The target is tRNA (guanine-N(7)-)-methyltransferase from Actinomycetaceae.

Target sequence: MTEARHFARTTSFVRRGDRMTRSQEAAWERYRDDFVLEIERSGGMTSVAPDQLIDLDTAFEGVTGDLIVEIGTGTSDQIVHAASERRNDRFLGFEVWRPGIAQGLIKANQAGVSNIRFIQADAEQGLIQLIAEGAAAEVWTFFPDPWQKARHHKRRLVKESFATDVAHVLRDGGVWRLATDWRGYASHMIHVLSEHPDFDVFNEGRYEGRTMTKFESRAEDEGRFAYDLIAYRHPR

Starting binder, a nanobody numbered sequentially along its chain: QLQLVESGGGLVQAGGSLRLSCTASGSTYAAGWFRQGPGKEREFVAVIIWKTGRTYYVDSVKGRFTISRDNAKNTLYLQMNSLKSEDTAVYYCAAKEASNLFRQYWGKGTRVTVSS

A model of the two together, with the target as the first chain:
């Protein structure tokens, strides 16, 4: 199977895809101070030192709405689209892949949005270190690497420990929205979430707020359709 | 293949009560009720998580409708109190199969008519 596999170890990408284009490098240098939060590292460049709660009012000056956290923003089509539609809400993106963040800076500037912030970090290390308990209205995990082979399943982002971290940062009645086009991973997500004490998981059809990307469109052309899940966080 | 059989619909005066039942032929993760009123799209009414008993309701029925289940009979109930004319609809039982939560099965529906 030669379809797009991702090496989702968040501390290393394969050499191809880690290099930035000239426009991405220029956008990084020009816009990173506006959109990228600097954080203290415990180790490598995607690591997160403990106890670094973001002051949301400072980070999102003038924007007072709900916090939405996207994990794995990729090239940022989703977060930029959502931010342009929901200008009173705060959008925080976790992404380890710097070229993807740089593309997000280009897109955010083109869209004229100022309610997005990016963190170049491994969300498994950073989520609860950076985001206060109950601070997020929504968490989004769209199209995470499926790690299809059984020996690689332990690398899957969506697992019990990460679900506990997501439940921690979600407010009472908040939601975790997930999407994948891999049936095996969809089944795994359901298992994790249906067994988790803080979530009830549902399939409510395709989330209207999720953009149709080239990746998803190509999958549909091949007869694969996305599996959208919503997990409701129980009141504490 | 999960089979769902509804019963209990009928004609009732506003302010009255009615209890719907739905028997499932197999294990479910979540089971619930949807309704479709005249000229309207089908809408969510209530759902229960089978294992835990946790319930979720659309706002318009909170405090009036109660969803419950009987594990031994594999049966879902909707107790509808303080009925209003706006509750007139065909009520559909729906369930997610325990082995495959992406498959939602539907009953044929039972009609509820609330007269003023």
């Amino acid at each position: 199977m030669t379809e797009a596999r991702h090496f989702a170890r968040t501390t290393s990408f394969v050499r191809r895809g880690d290099r930035m284009t000239r426009s991405q490098e220029a956008a990084w240098e020009r816009y990173r101070d506006d959109f990228v939060l600097e954080i203290e590292r415990s180790g490598g460049m995607t690591s997160v030192a403990p106890d670094q709660l973001i002051d949301l009012d400072t980070a999102f000056e003038g924007v007072t709405g709900d916090l939405i956290v996207e994990i794995g923003t990729g090239t940022s089509d989703q977060i930029v689209h959502a931010a342009s539609e929901r200008r009173n809400d705060r959008f925080l993106g976790f992404e380890v892949w710097r070229p993807g963040i740089a593309q997000g800076l280009i897109k955010a500037n083109q869209a004229g949005v100022s309610n997005i912030r990016f963190i170049q970090a491994d969300a498994e290390q950073g989520l609860i270190q950076l985001i206060a308990e109950g601070a997020a209205a929504e968490v989004w995990t769209f199209f995470p690497d499926p790690w299809q082979k059984a020996r690689h399943h332990k690398r899957r982002l969506v697992k019990e420990s990460f679900a506990t971290d997501v439940a921690h940062v979600l407010r009472d009645g908040g939601v975790w929205r997930l999407a994948t086009d891999w049936r095996g991973y969809a089944s795994h997500m359901i298992h994790v979430l249906s067994e988790h004490p803080d979530f009830d998981v549902f399939n409510e059809g395709r989330y209207e707020g999720r953009t149709m990307t080239k990746f998803e469109s190509r999958a549909e052309d091949e007869g694969r359709f996305a599996y959208d899940l919503i997990a409701y966080r129980h009141p504490r | 293949q999960l089979q769902l059989v509804e019963s209990g619909g009928g004609l009732v005066q506003a302010g009255g009560s009615l209890r719907l039942s739905c028997t499932a032929s197999g294990s479910t993760y979540a089971a619930g009720w949807f309704r479709q009123g005249p000229g309207k799209e089908r809408e969510f009414v209530a759902v229960i998580i089978w294992k835990t008993g946790r319930t979720y309701y659309v706002d318009s029925v909170k405090g009036r409708f109660t969803i419950s289940r009987d594990n031994a009979k594999n049966t879902l109930y909707l107790q509808m109190n303080s009925l209003k004319s706006e509750d007139t609809a065909v009520y559909y039982c729906a369930a997610k199969e325990a082995s495959n939560l992406f498959r939602q099965y539907w009953g044929k529906g039972t009609r509820v008519t609330v007269s003023s």

All structures and binding outcomes here are computational predictions, and none comes from an experiment.

## Design 1: Positions 56 and 101

What's the likely effect of Tyr56→Arg and Leu101→Ile in the binder?

Result: Likely a large loss in binding. In the starting binder, Tyr56 hydrogen-bonds to target Asp200 and rests against target Phe202, while Leu101 meets target Ile190. The variant has no reliable docked position, so its contacts are unknown.

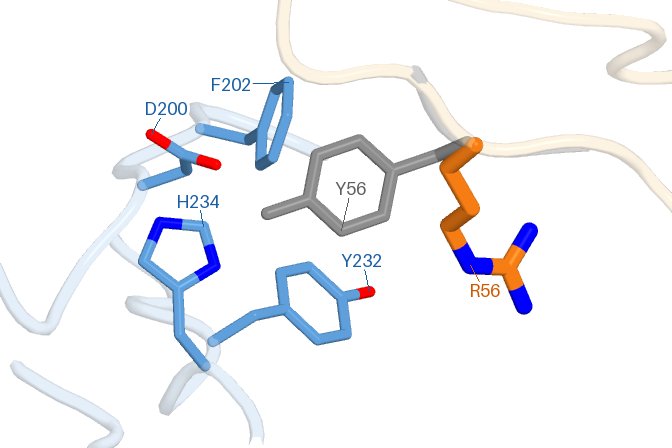
Tyr56→Arg is overlaid on the earlier pose, with the old side chain gray, the new one orange and target residues, including Asp200 and Phe202, blue. Here and below, any dashes link polar atoms that lie close in one sampled model; the description keeps to bonds found in a majority of the models.

## Design 2: Positions 54 and 56

Do Arg54→Leu and Tyr56→Glu affect binding?

Result: They seem to: predicted binding weakens sharply. Binder Arg54 normally forms a salt bridge with target Asp200 and hydrogen-bonds to target His234. Removing that positive charge while adding a negative one near Asp200 may explain why no convincing complex emerges.

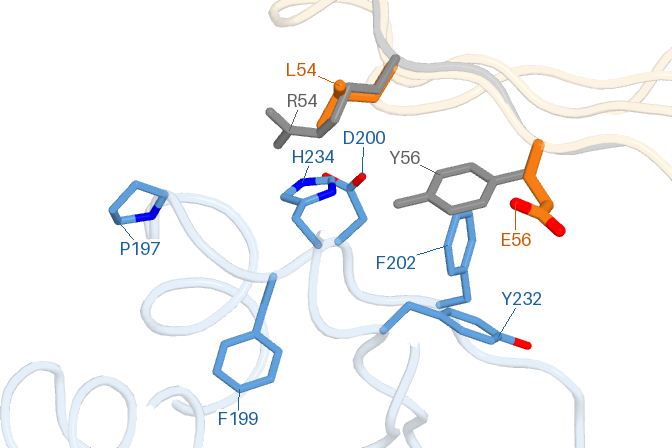
Tyr56→Glu and Arg54→Leu are overlaid on the earlier pose beside target Asp200, Phe202 and His234.

## Design 3: Positions 30, 54, 101 and 102

Do Ala30→Val, Arg54→Asn, Leu101→Ala and Phe102→Arg improve recognition of the target?

Result: No, predicted recognition is far worse. Binder Phe102 lies on a largely hydrophobic target patch including Ala186, Ile190, Tyr227 and Leu229, probably a poor home for arginine. The charge at binder position 54 also goes, and the variant cannot be placed reliably.

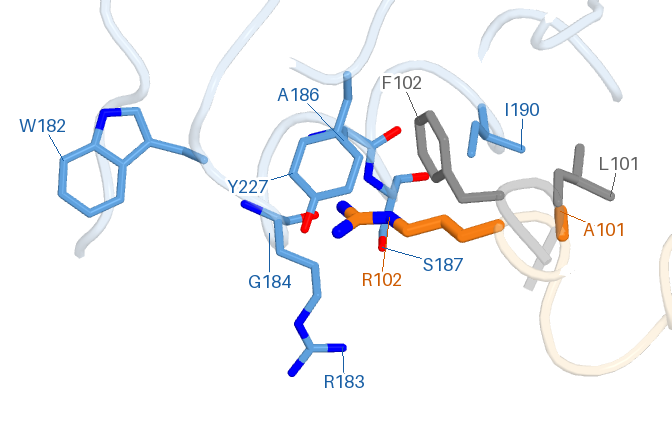
Phe102→Arg and Leu101→Ala are overlaid on the earlier pose near target Ala186, Ile190 and Tyr227.

## Design 4: Positions 30, 54, 56 and 101

Is binding impaired by Ala30→Ile, Arg54→Leu, Tyr56→His and Leu101→Thr?

Result: Yes, severely in the prediction, which finds no dependable pose. Binder Ala30 has no lasting contact to lose, so replacing both side chains that bond to target Asp200 seems a likelier cause.

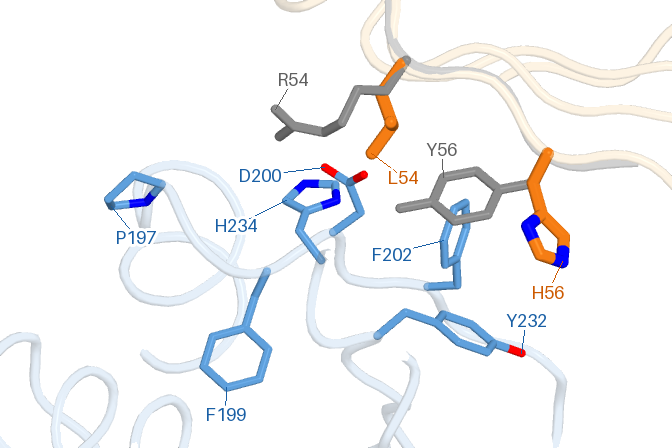
Tyr56→His and Arg54→Leu are overlaid on the earlier pose around target Asp200 and His234.

## Design 5: Positions 56 and 102

What's the likely effect of Tyr56→Phe and Phe102→Leu?

Result: Likely a large loss, with docking left uncertain. Both changes look mild, but phenylalanine lacks the hydroxyl that bonds to target Asp200, and leucine offers less surface to the patch around target Ile190. Either could matter.

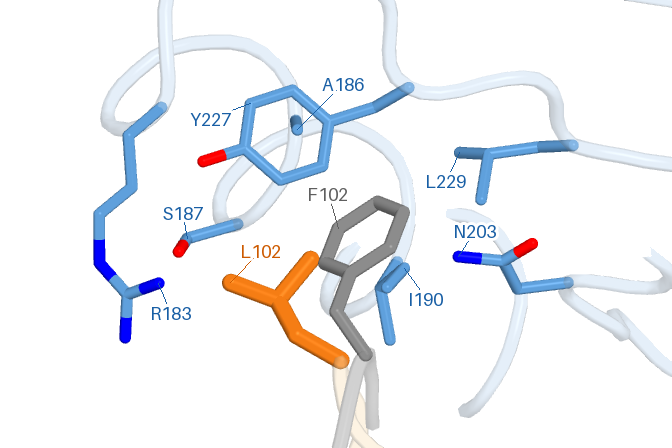
Phe102→Leu appears with target Ala186, Ile190, Tyr227 and Leu229.

## Design 6: Positions 49, 54, 56 and 102

Do Ile49→Phe, Arg54→His, Tyr56→Thr and Phe102→Asp affect binding?

Result: They seem to: computed binding is much weaker, with no trustworthy pose. Binder Ile49, Arg54 and Tyr56 all contact target Asp200, and all change at once. Putting aspartate against the target's hydrophobic patch probably adds to the cost.

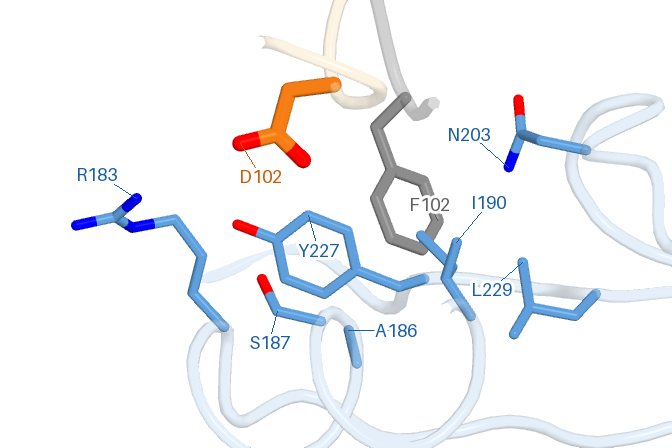
Phe102→Asp is overlaid on the earlier pose near target Ile190, Tyr227 and Leu229.

## Design 7: Positions 99, 100, 102 and 103

Do Ser99→Pro, Asn100→Glu, Phe102→Gly and Arg103→Phe improve recognition?

Result: Yes, predicted recognition improves, and this design replaces the start as the current lead. Binder Gly102 gives up the hydrophobic patch, but Phe103 settles against target Phe202, whereas Arg103 had no stable partner. Binder Pro99 and Glu100 only graze the target near Ser194.

The pose also shifts. Binder Phe44 now meets target Glu204, and binder Lys96 hydrogen-bonds to the backbone of target Val201, while binder Tyr29 lets go of target Ser194 and Val201. The new arrangement may repay the lost contacts, though no single change can take the credit.

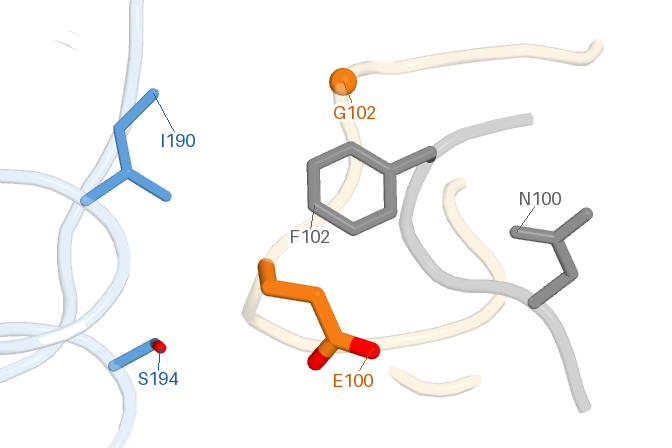
Phe102→Gly and Asn100→Glu appear near target Ile190 and Ser194, with the old binder overlaid on the new pose.

## Design 8: Positions 49 and 56

Is binding impaired by Ile49→Pro and Tyr56→Phe?

Result: Yes, modelled binding falls far below the current lead, and no clear pose remains. The hydroxyl that bonds to target Asp200 is missing again. Proline may also distort the strand that holds binder Ile49 against target Asp200 and Phe202.

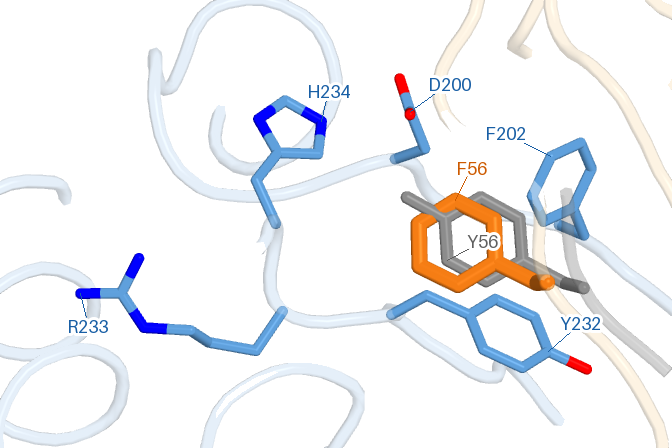
Tyr56→Phe appears with target Asp200, Phe202 and Tyr232.

## Design 9: Positions 47 and 54

What's the likely effect of Val47→Gly and Arg54→Tyr?

Result: Likely a large loss, without a credible complex. Glycine has no side chain to replace valine's contact with target Phe202, and tyrosine cannot form a salt bridge with target Asp200. Both losses plausibly contribute.

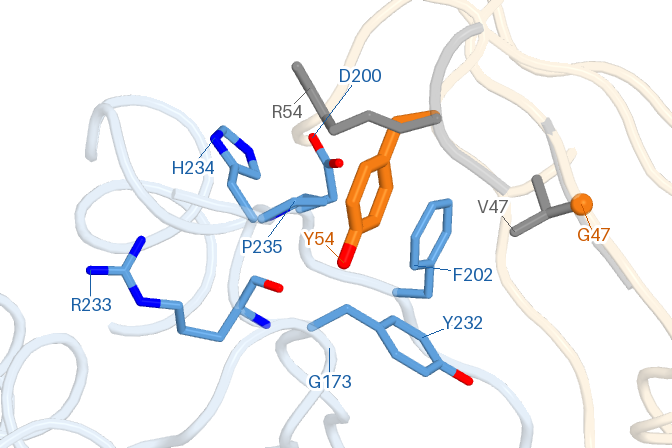
Arg54→Tyr and Val47→Gly are overlaid on the earlier pose beside target Asp200, Phe202 and His234.

## Design 10: Positions 49, 54, 56 and 100

Do Ile49→Lys, Arg54→Gln, Tyr56→Lys and Glu100→Val affect binding?

Result: They seem to: predicted binding drops steeply, and placement becomes unreliable. Lysines might look attractive near target Asp200, but they replace side chains that cover target Phe202. Positive charge alone appears insufficient.

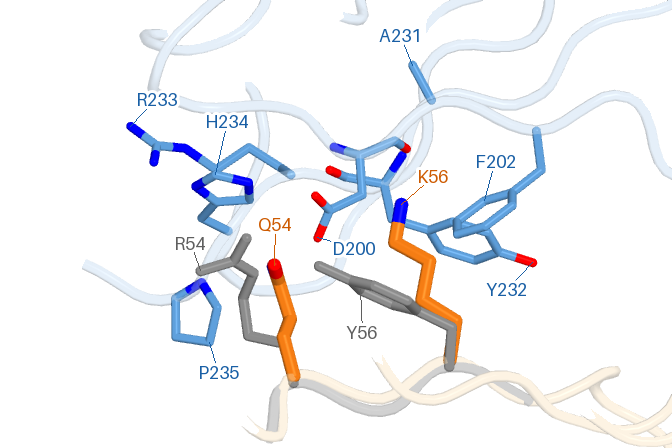
Tyr56→Lys and Arg54→Gln are overlaid on the earlier pose near target Asp200, Phe202 and Tyr232.

## Design 11: Positions 49 and 54

Do Ile49→Asn and Arg54→Asn improve recognition?

Result: No, predicted recognition worsens. Both asparagines hydrogen-bond to target Asp200, but the salt bridge and the contacts with target His234 disappear. In a shifted pose, binder residues 49 and 103 leave target Phe202, and binder Lys96 loses its bond to target Val201. New contacts from binder Leu101 to target Arg183, Ala186 and Tyr227 apparently cannot compensate.

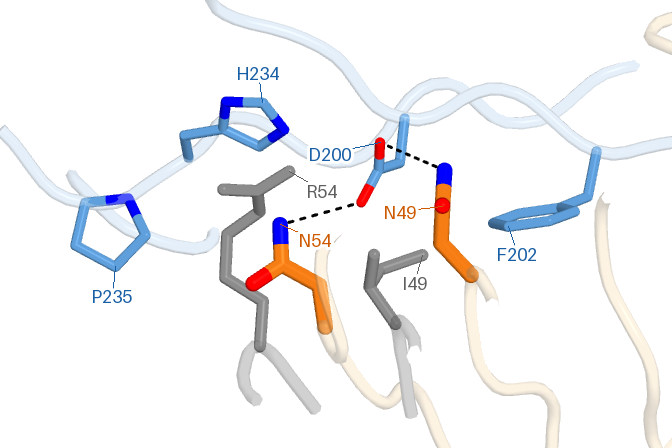
Arg54→Asn and Ile49→Asn appear with target Asp200, Phe202 and His234.

## Design 12: Positions 49 and 55

Is binding impaired by Ile49→Val and Thr55→Ala?

Result: Not at all; predicted binding is enhanced, and both changes join the current lead. Binder Val49 keeps touching target Asp200 but no longer reaches Phe202. Binder position 55 has no steady contact before or after, so the contacts don't explain the gain.

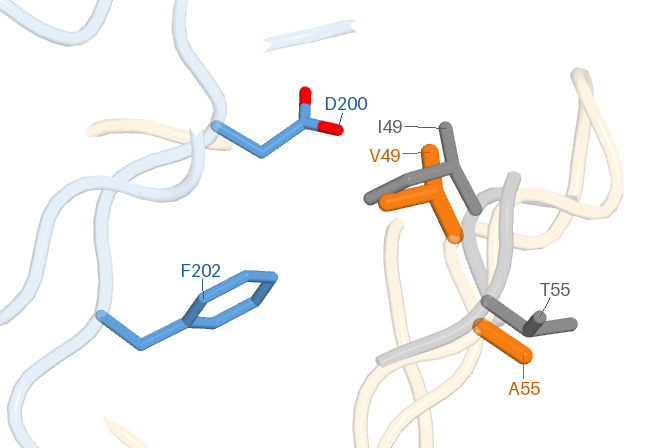
Ile49→Val and Thr55→Ala appear with target Asp200 and Phe202.

## Design 13: Positions 47 and 56

What's the likely effect of Val47→Leu and Tyr56→Trp?

Result: Likely a large loss, with no settled pose. Both original side chains already touch target Phe202, so larger ones may crowd it. Tryptophan also lacks the hydroxyl that tyrosine offers target Asp200.

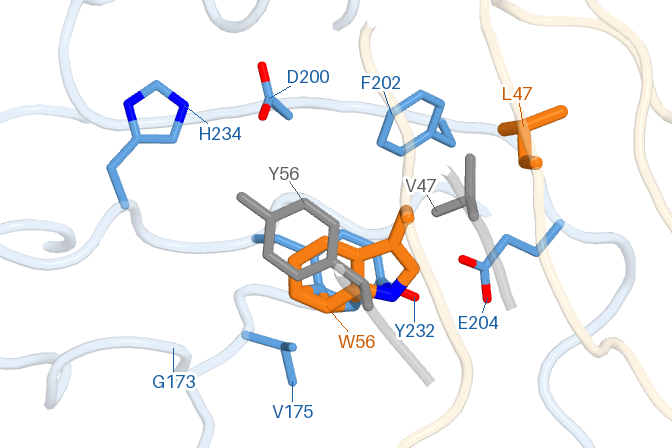
Tyr56→Trp and Val47→Leu appear with target Asp200, Phe202 and Tyr232.

## Design 14: Positions 100 and 103

Do Glu100→Arg and Phe103→Arg affect binding?

Result: They seem to: computed binding weakens. Binder position 100 only brushes the target either way, but binder residues 103 and 96 both lose contact with target Phe202. That probably outweighs binder Leu101's new contacts with target Ala186, Ile190 and Tyr227.

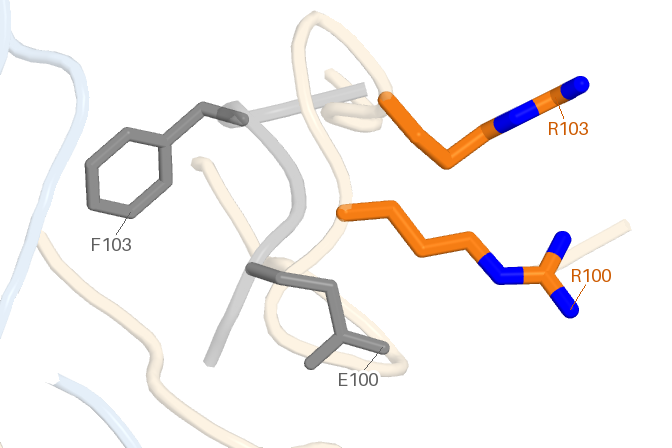
Glu100→Arg and Phe103→Arg appear with the old binder overlaid on the new pose and no target residue close enough to draw.

## Design 15: Positions 52 and 104

Do Thr52→Ser and Gln104→Ala improve recognition?

Result: Yes, predicted recognition improves, making this the current lead. Neither position consistently touches the target before or after, so direct contacts offer no explanation.

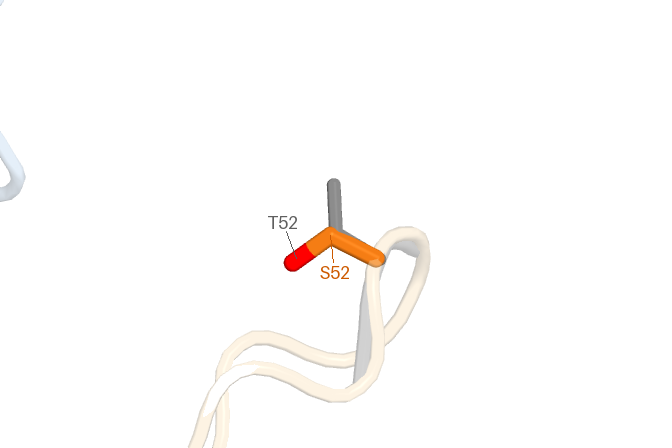
Thr52→Ser appears with no target residue close enough to draw.

## Design 16: Positions 29, 54, 100 and 103

Is binding impaired by Tyr29→Phe, Arg54→Lys, Glu100→Tyr and Phe103→Met?

Result: Yes, predicted binding is greatly impaired, and docking is unreliable. Binder Tyr29 and Glu100 have only glancing contacts to lose. Lysine keeps arginine's charge but may not bridge target Asp200 and His234, and methionine has no ring to lay against target Phe202.

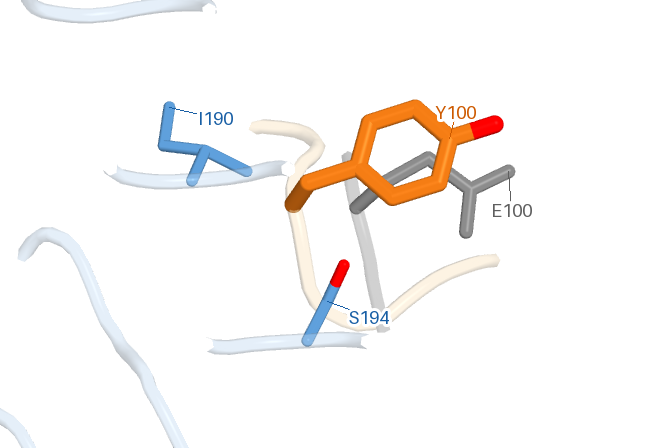
Glu100→Tyr is overlaid on the earlier pose near target Ile190 and Ser194.

## Design 17: Positions 54, 96, 100 and 101

What's the likely effect of Arg54→Tyr, Lys96→Ile, Glu100→Asn and Leu101→Tyr?

Result: Likely a loss in binding. Binder Tyr54 rests on target His234 and Pro235 but makes neither of arginine's polar bonds. Binder Ile96 still touches target Phe202 but loses the hydrogen bond to Val201. A new bond from binder Asn100 to target Ser194 seems too little in return, and binder Tyr101 finds no steady partner.

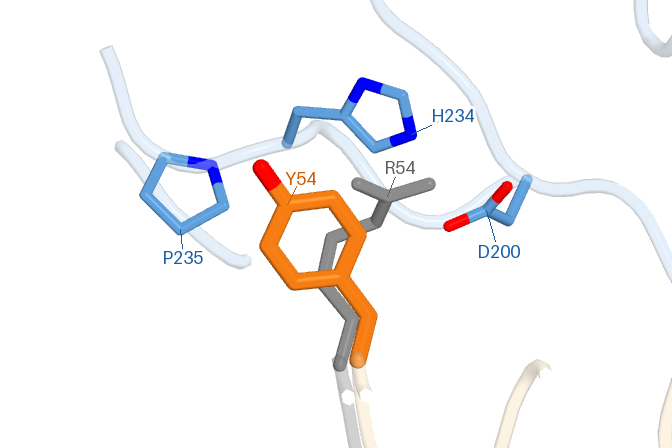
Arg54→Tyr appears with target Asp200, His234 and Pro235.

## What this target wants

The best binder is design 15, which also carries the changes from designs 7 and 12 and is predicted to bind far better than the start, with a confidently modelled interface.

Final sequence: QLQLVESGGGLVQAGGSLRLSCTASGSTYAAGWFRQGPGKEREFVAVIVWKSGRAYYVDSVKGRFTISRDNAKNTLYLQMNSLKSEDTAVYYCAAKEAPELGFAYWGKGTRVTVSS

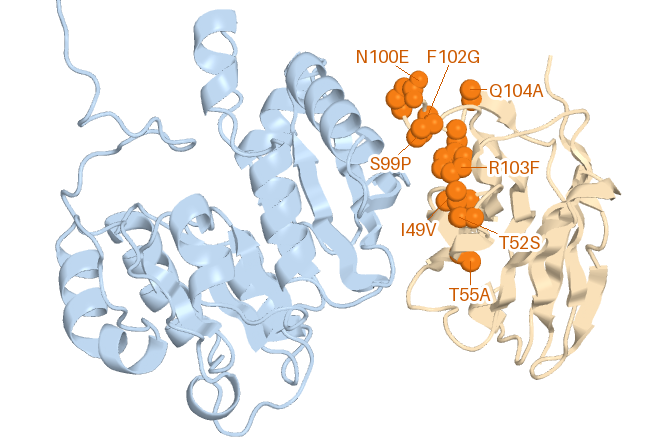
The final complex shows the target in pale blue and the binder in pale orange, with side chains that differ from the start as orange spheres.

The predictions favor a binder built around target Asp200 and Phe202. On the polar side, they favor arginine at binder position 54, bridging target Asp200 and His234, and tyrosine at 56, bonding to Asp200 while its ring meets target Phe202 and Tyr232. Every design that replaces either fares worse, even with lysine or phenylalanine, although each also carries other changes.

Around target Phe202, the predictions favor a compact hydrophobic valine at binder position 47, an aromatic ring at 103, and a lysine at 96 that also bonds to the backbone of target Val201. Binder Val49 and Phe44 add packing against target Asp200 and Glu204, respectively.

They disfavor designs that remove the salt bridge or the tyrosine hydroxyl, resize binder Val47, or put charged side chains at binder positions 49, 56 or 103. Contact with the target's Ile190 patch appears optional, and not worth loosening the hold on Asp200 and Phe202.